# An antibody Fv against a head-tail adaptor protein

The target is a head-tail adaptor protein from Alphaproteobacteria: MIGALRHKIELLTPERTEDEAGGASIAYMPGPELWADVERLSSTRDFAGDRENRLKRIAATIRFRADIALGTRLVFAGETYETVSIESGDGREKRLTLICEEILS

The starting heavy (HC) and light (LC) variable domains, each numbered sequentially: VH: QVQLLQGGAGLLKPSETLSLTCAVYGGSVSNYDWSWIRQPPGKGLEWIGEITYFGSTNYNPSLESRISISVDTSKNQVFLRVRFVTAADTAVYFCSGDYEETPSDDEGDIWGQGTMVTVSS VL: DIVMTQSPLSLPVTPGEPASISCRSSQSLENEFGIGGLVWYLQKPGQAPHLLIYLTSERASGVPGRFSGSGSGTDFTLKISRVEVEDVGVYYCMQVLQKPFTFGQGTKLEIK

Computed backbone of the complex, before any changes:
């Protein structure tokens, strides 16, 4: 495709599930795949002071869509990320940039 | 299905301005990234520039000072202008559109039929 | 500019036989995530180019399974497992890693 190199990301759809004990949990199921312009950002250190535990951070730029919120999770290159900031940088509301941090399992 | 129909003057004299159009049918021009590609007779392809769905333009440095690409949403058209043409600008010119939101719905890029442009010597 | 070099420039084949086209870039086409920015087009006689392969190895919608793309770094290959008469035309690789985007010289595939 002619155009800037883009990456596949998978949004995750939160789903409330009830366990057999009558409690509830949020499971994240596969959602839509999107094209995104992805950039690597500086790592965020674990606040516990371990310099070896750095969280990966990315900026994912996608077309505007109304279903993006803080806490939106996505998969990129086999890693799961959570949205910690949303920027609408062009002033025309045509695109969104999701600032995301890696979620360690 | 989205279809592209190219138009504009195909025969020019040196120093004139090349003006080409790409009319979009079955879709909105504002939803696509648009590129212009040219091919001199018997030669390969050259990417000459783009305008993104959010309005950013990028031009091949070989033409940068002479080229402009724009979109007219009221006419649902993409435009290419190349100022101060020479015989070296003789080529078939293609417009190409890419709607990139979801990989599963992406049918690849769409191309116009091409417009032959001849610049007399 | 990234220079793209194709070989061979002319590729006569017998229908039913495999074909392989090489594309080499003057610098790595992998981005910071290891994803290659290589695209393959086919331009049939009298037509505009149409997309075959993107992201080095992904087939575009409607492209037959006999087409496959591979490669990494600076070396890329388009393979046709069994050439059909409808496959004649000029094949172009293109890099989309950095602007200006650039094409190889083309490989003319023809039936011998």
């Amino acid at each position: 495709m002619i155009g800037a190199l883009r990456h596949k990301i998978e949004l995750l759809t939160p789903e409330r599930t009830e366990d057999e004990a009558g409690g509830a949990s949020i499971a994240y199921m596969p959602g839509p795949e999107l094209w995104a312009d992805v950039e690597r950002l500086s790592s965020t250190r674990d606040f516990a002071g371990d310099r070896e535990n750095r969280l990966k951070r990315i900026a994912a730029t996608i077309r505007f869509r109304a279903d993006i919120a803080l806490g939106t999770r996505l998969v990129f290159a086999g890693e799961t990320y959570e949205t910690v900031s949303i920027e609408s940088g062009d002033g025309r509301e045509k695109r969104l940039t999701l600032i995301c941090e890696e979620i360690l399992s | 299905q989205v279809q592209l129909l190219q138009g504009g003057a195909g025969l020019l004299k040196p120093s004139e301005t090349l003006s080409l159009t790409c009319a979009v049918y079955g879709g909105s021009v504002s939803n696509y990234d648009w590129s212009w590609i040219r091919q001199p007779p018997g030669k390969g392809l050259e990417w000459i520039g783009e305008i993104t769905y959010f309005g950013s333009t990028n031009y091949n440095p070989s033409l940068e000072s002479r080229i402009s690409i724009s979109v007219d949403t009221s006419k649902n058209q993409v435009f290419l202008r190349v100022r101060f043409v020479t015989a070296a600008d003789t080529a078939v010119y293609f417009c190409s559109g890419d709607y990139e939101e979801t990989p599963s719905d992406d049918e690849g890029d769409i191309w116009g039929q091409g417009t032959m442009v001849t610049v007399s010597s | 500019d990234i220079v793209m070099t194709q070989s061979p420039l002319s590729l006569p084949v017998t229908p039913g036989e495999p074909a392989s086209i090489s594309c080499r870039s003057s610098q790595s086409l992998e981005n910071e995530f290891g994803i290659g920015g290589l695209v393959w087009y086919l331009q049939k006689p009298g037509q505009a180019p149409h997309l075959l392969i993107y992201l080095t190895s992904e087939r575009a919608s409607g492209v037959p399974g006999r087409f496959s793309g591979s490669g990494s770094g600076t070396d890329f290959t388009l393979k046709i497992s069994r050439v059909e008469v409808e496959d004649v035309g000029v094949y172009y690789c293109m890099q989309v890693l950095q602007k200006p985007f650039t094409f190889g010289q083309g490989t003319k595939l023809e039936i011998k």

All structures and binding effects here are computed predictions, not experimental findings.

## CDR-L1, CDR-L3 and CDR-H1

What verdict would you give LC G37I, in CDR-L1?

Prediction: unfavourable; binding goes down. Gly37 grazes target Leu5, while isoleucine only brushes target Gly3. HC Ile37 and Trp111 lose their packing against target Ile2, so the added bulk may unsettle the target's N-terminus. The starting design remains the parent, the best so far.

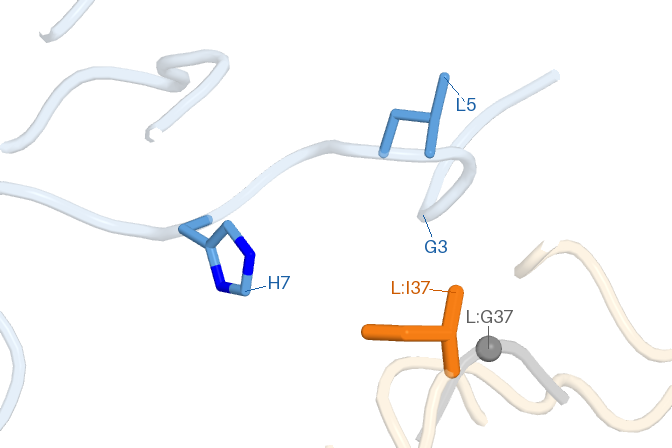
LC G37I near target Gly3, Leu5 and His7, with the old side chain gray, the new one orange and the target blue. Each close-up shows one of several predicted models, with close polar atoms joined by dashes; the discussion ignores those that don't recur across predictions.

With HC D33Y in CDR-H1 and LC L97Y in CDR-L3, would the binder hold the target more firmly?

Prediction: no, far less firmly. In the parent, HC Asp33 forms a salt bridge with target Arg6, and LC Leu97 lies at the edge of target Leu5. This design has no reliable pose, so we cannot say which tyrosine is responsible. Both are dropped.

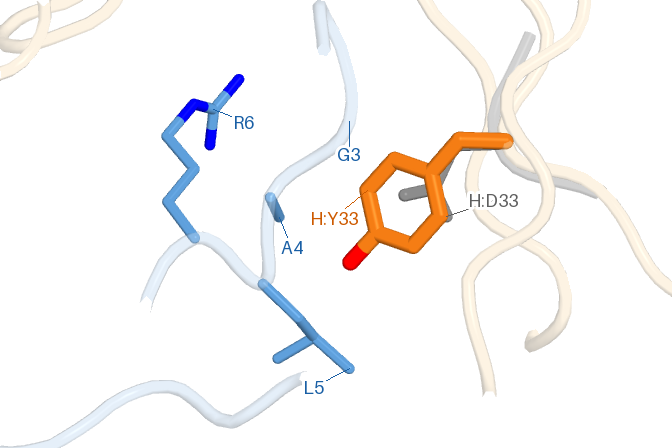
HC D33Y beside target Gly3, Ala4, Leu5 and Arg6.

## CDR-H3 and the target's N-terminus

Does HC E100V improve complementarity with the target?

Prediction: yes, binding improves. Glu100 lies against target Met1, Arg6 and Trp35, forming a salt bridge with Arg6. Valine packs against target Arg63 instead, and HC Asp98 gains a hydrogen bond to the target Ile2 backbone. A small nonpolar residue may fit this stretch well enough to outweigh the lost charge pair. This design becomes the parent.

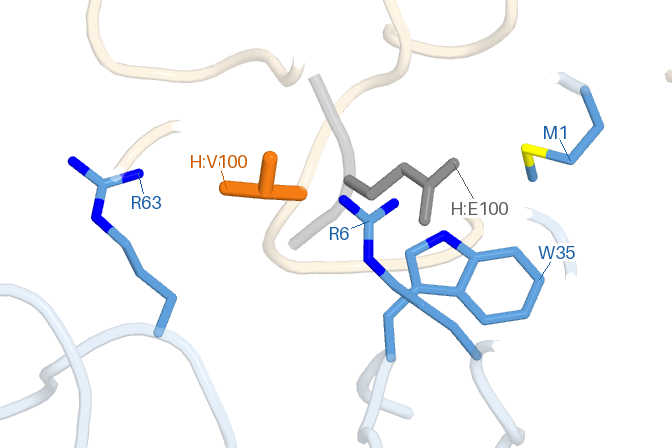
HC E100V with target Met1, Arg6, Trp35 and Arg63.

Is there any binding benefit from HC D98F, in the same loop?

Prediction: yes, a benefit. Phenylalanine gives up the hydrogen bond to target Ile2 but extends its packing beyond Met1 and Ile2 to Arg6 and Trp35. Target Met1 now nestles against HC Ser35, Ile37 and Trp47. These largely greasy surroundings probably suit a ring better than a carboxylate, and D98F joins the parent.

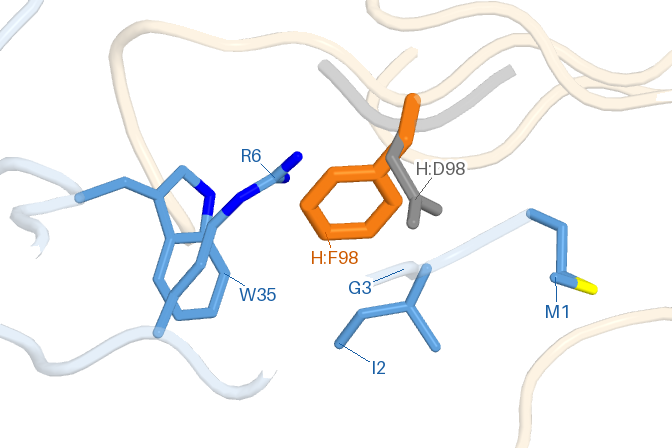
HC D98F among target Met1, Ile2, Gly3, Arg6 and Trp35.

## CDR-L1, CDR-H1 and CDR-H2

A quick check on LC G36L, in CDR-L1: gain, loss or wash?

Prediction: a loss. Gly36 skims target Leu5, whereas leucine finds no lasting contact. Target Met1 also leaves HC Ser35, Ile37 and Trp47, suggesting an indirect cost through loop shape. Glycine stays.

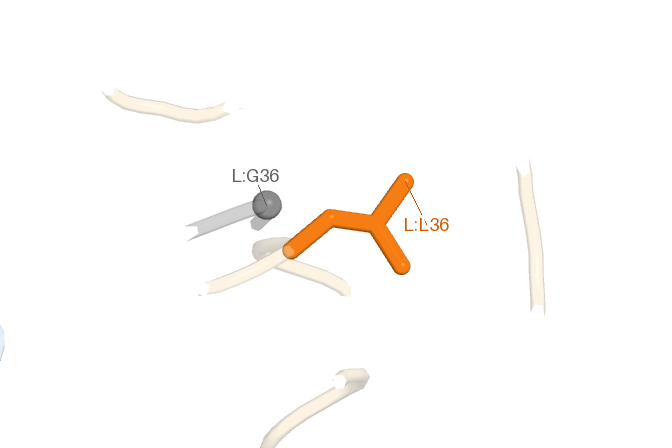
LC G36L, with no target residue close enough to be drawn.

What is your verdict on HC S30T, in CDR-H1?

Prediction: neutral; binding is about flat. Serine has only glancing contact with target Arg63, while threonine hydrogen-bonds to it through its own backbone. That bond brings no evident benefit, and the parent stands.

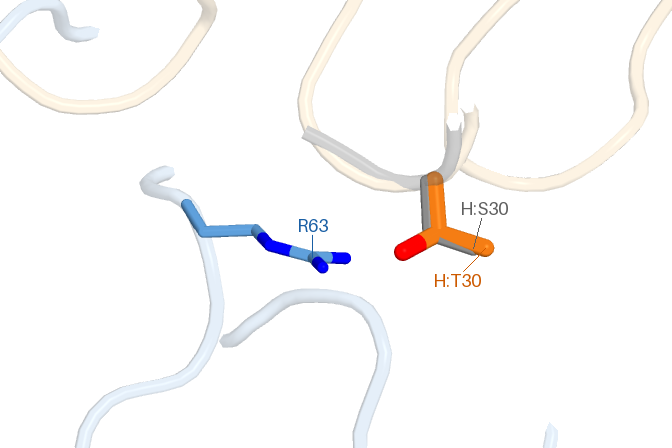
HC S30T beside target Arg63.

Would HC Y53E, in CDR-H2, give a firmer hold?

Prediction: no, a weaker one. Tyr53 packs against target Arg63, Lys94 and Arg95 and hydrogen-bonds to the Arg63 backbone. Glutamate trades all this for a salt bridge with Arg63. Basic side chains also have long hydrocarbon stems, and covering them seems to matter more here than pairing a charge. Tyrosine stays.

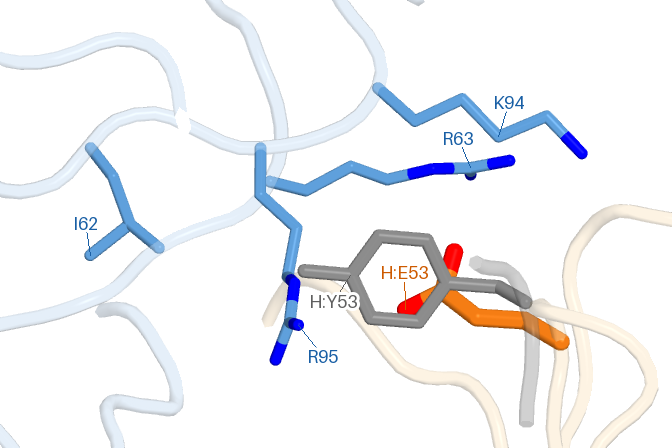
HC Y53E with target Ile62, Arg63, Lys94 and Arg95.

Does HC Y53V improve the fit at that position?

Prediction: no, binding worsens sharply. Valine still touches target Arg63 but loses the hydrogen bond and the reach to Lys94 and Arg95. The backbone pairing of HC Glu101 with target Trp35 also disappears. Together, the two substitutions suggest that tyrosine's broad ring and hydrogen bonding are hard to replace, so it remains.

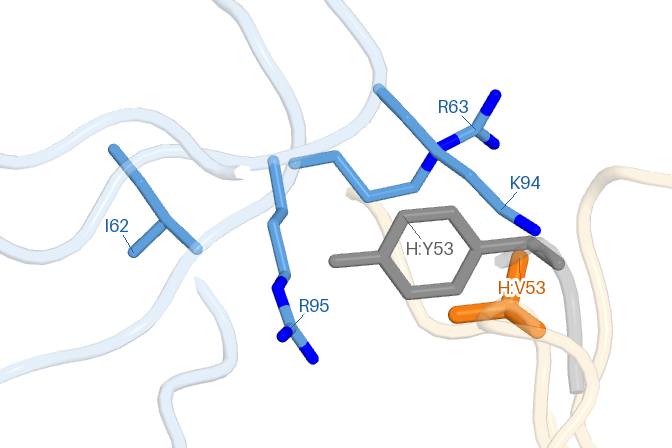
HC Y53V with target Ile62, Arg63, Lys94 and Arg95.

## The framework and the loops around it

Any binding benefit from LC Y54L, in the framework?

Prediction: no real benefit or harm. Leucine packs against target Ile2 and Trp35 just as tyrosine does, so a nonpolar side chain may be enough here. The parent is unchanged.

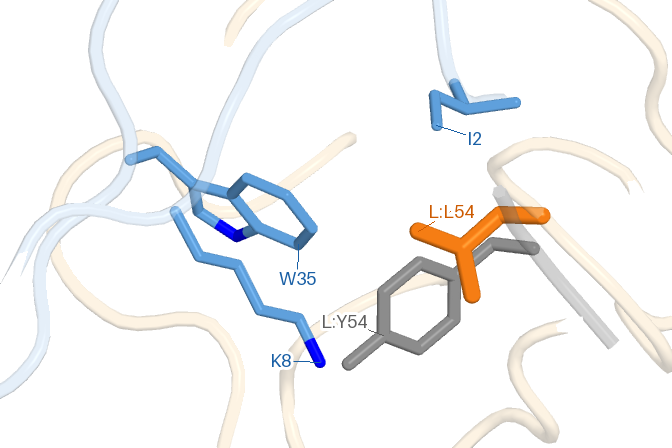
LC Y54L near target Ile2, Lys8 and Trp35.

Gain, loss or wash for HC G97F in CDR-H3 together with LC F33Y in CDR-L1?

Prediction: a large loss. HC Gly97 makes a backbone-to-backbone hydrogen bond with target Met1, and LC Phe33 rests against target His7, Val38, Glu39, Arg40 and Phe76. No dependable pose emerges for this design. Crowding near Met1 or a hydroxyl in a partly nonpolar patch could be responsible, and neither substitution is kept.

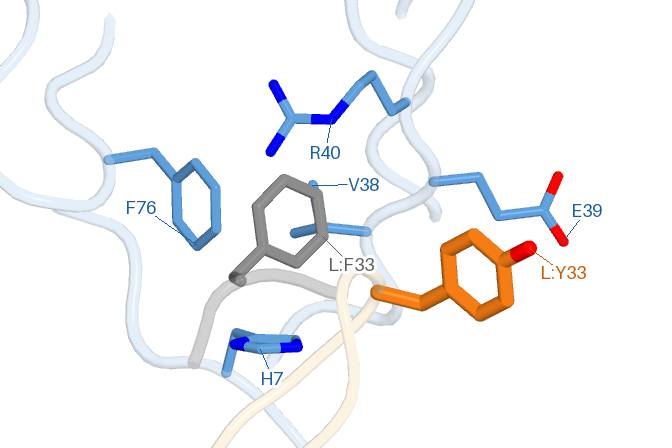
LC F33Y laid onto the parent's pose, with target His7, Val38, Glu39, Arg40 and Phe76.

How would you judge HC N31P in CDR-H1 combined with HC G97R?

Prediction: strongly unfavourable; binding drops. Proline lacks the amide side chain with which Asn31 can hydrogen-bond to target Arg63, and arginine adds bulk and charge beside target Met1. The pose is again uncertain. Both designs that replace Gly97 fare badly, hinting at tight space, but neither tests it alone. The parent stands.

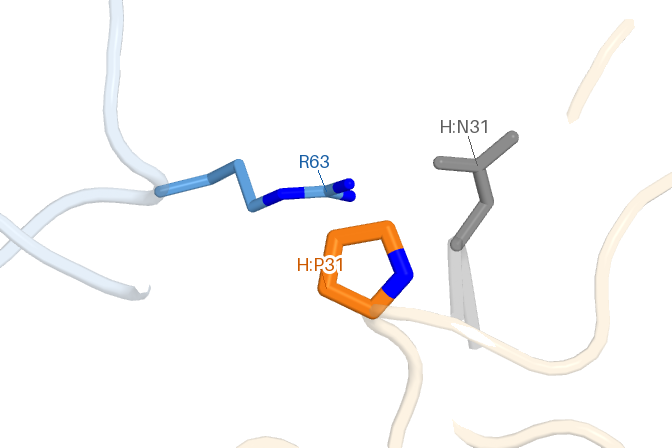
HC N31P laid onto the parent's pose, beside target Arg63.

With LC N31T, in CDR-L1, would the binder grip more firmly?

Prediction: no, much less firmly. LC Asn31 hydrogen-bonds to target His7 and packs against Leu5; threonine keeps only a faint touch on Leu5. Target Met1 also slips from HC Ser35, Ile37 and Trp47. The amide's reach probably helps position this target segment, and asparagine stays.

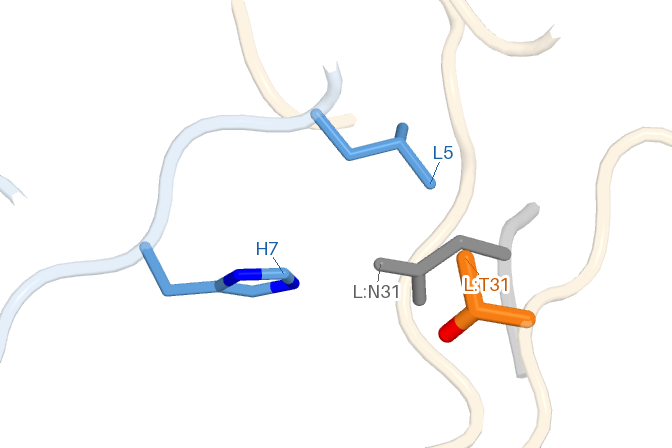
LC N31T beside target Leu5 and His7.

Does HC S96Y, at the base of CDR-H3, improve complementarity?

Prediction: no, binding worsens. Serine packs against target Met1 and hydrogen-bonds to its backbone. Tyrosine touches both Met1 and Ile2 and moves the hydrogen bond to the Ile2 backbone, but Met1 loses HC Ser35, Ile37 and Trp47. The ring may take up room that methionine needs. Serine is retained.

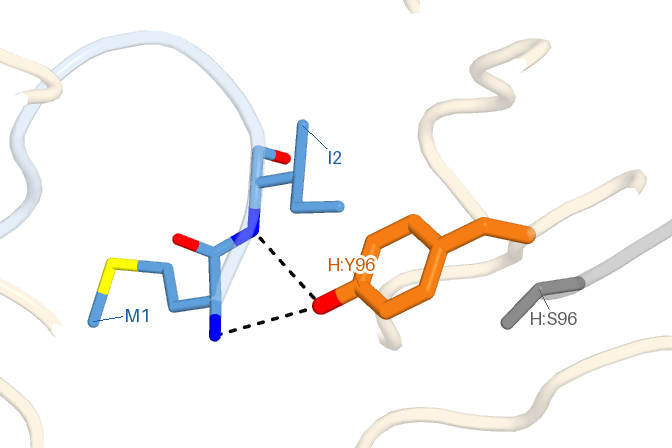
HC S96Y with target Met1 and Ile2.

Is there a binding benefit from LC Y54H, in the framework?

Prediction: none; it is a liability. Histidine touches target Met1 in place of Ile2 and Trp35. Target Ile2 moves against HC Ser35, Ile37 and Trp111 as Met1 loses its packing there. Since leucine is tolerated, histidine's polarity is a likelier cause than its smaller size. Tyrosine stays.

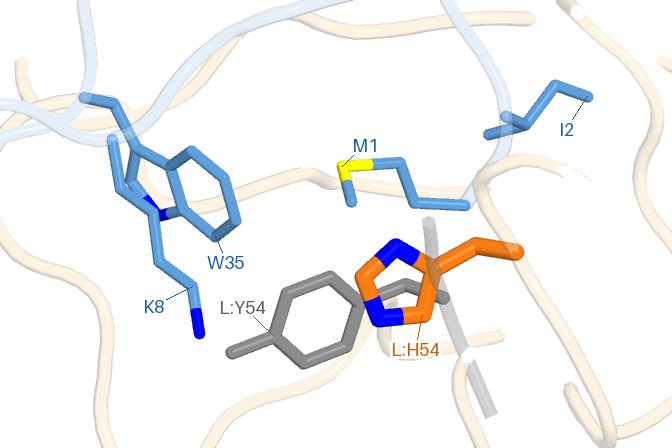
LC Y54H near target Met1, Ile2, Lys8 and Trp35.

## CDR-H1 and CDR-H3

Is HC N31D in CDR-H1, paired with HC G108Y in CDR-H3, a gain, a loss or a wash?

Prediction: a gain. Asp31 turns a hydrogen bond with target Arg63 into a salt bridge, and Tyr108 packs against target Trp35 where glycine has no stable contact. HC Tyr53 and Phe98 also reach target Leu5, although HC Asp33 loses its salt bridge with target Arg6. Either substitution could drive the gain, and both enter the parent.

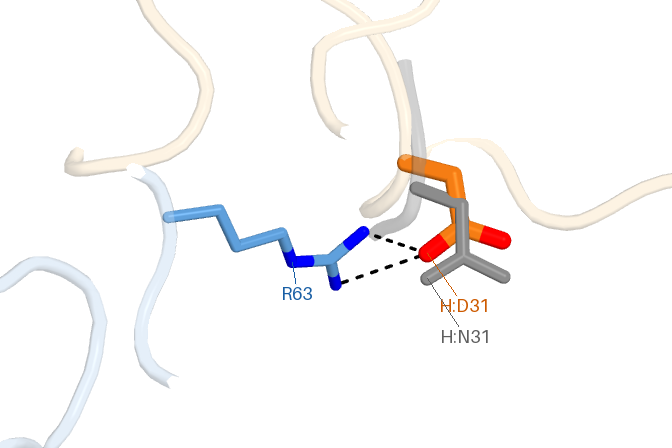
HC N31D beside target Arg63.

What verdict would you give HC S35T, in CDR-H1?

Prediction: neutral; binding barely moves. Both residues pack against target Met1. LC Phe101 loses its contact with that methionine, but the extra methyl group seems tolerated. The parent keeps serine.

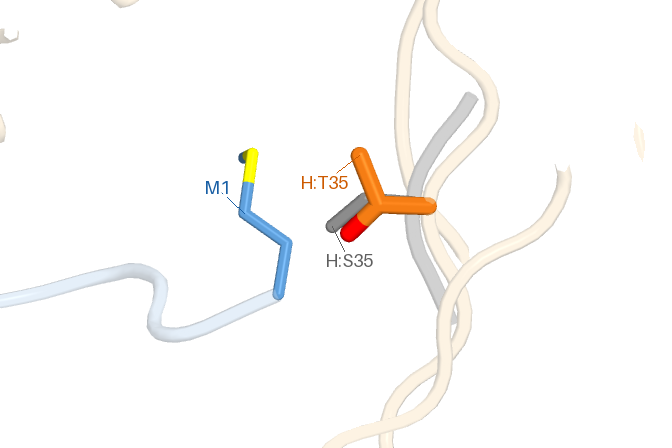
HC S35T beside target Met1.

## What this target wants from a binder

The best design carries HC N31D, D98F, E100V and G108Y, and is predicted to bind far better than the start, with a confidently modelled interface.

Its sequences are: VH: QVQLLQGGAGLLKPSETLSLTCAVYGGSVSDYDWSWIRQPPGKGLEWIGEITYFGSTNYNPSLESRISISVDTSKNQVFLRVRFVTAADTAVYFCSGFYVETPSDDEYDIWGQGTMVTVSS VL: DIVMTQSPLSLPVTPGEPASISCRSSQSLENEFGIGGLVWYLQKPGQAPHLLIYLTSERASGVPGRFSGSGSGTDFTLKISRVEVEDVGVYYCMQVLQKPFTFGQGTKLEIK

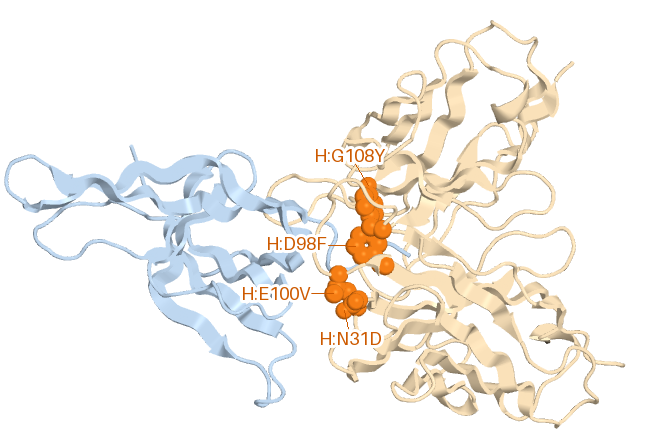
The whole final complex, with the target pale blue, the binder pale orange and side chains that differ from the start as orange spheres.

The predictions favor a roomy, largely nonpolar pocket for target Met1, lined by HC Ile37, Trp47 and Trp111. Nearby, they favor serine or threonine at HC 35, serine at HC 96 and, less certainly, glycine at HC 97. Phenylalanine at HC 98 and valine at HC 100 do better than acidic residues, while tyrosine or leucine at LC 54 covers target Ile2 and Trp35.

Around target Arg63, Lys94 and Arg95, they favor tyrosine at HC 53. Aspartate at HC 31, facing target Arg63, and tyrosine at HC 108, on target Trp35, are supported only as a pair. In CDR-L1, asparagine at LC 31 is preferred for its bond to target His7. LC Phe33 and HC Glu101 and Pro103 also carry the modelled interface, though none is tested alone.

The predictions argue against bulk at LC 36, LC 37 and HC 96, histidine at LC 54, and trading the HC Tyr53 ring for a small side chain or a lone salt bridge. Above all, they discourage substitutions that dislodge target Met1, a shift shared by several designs with weaker predicted binding.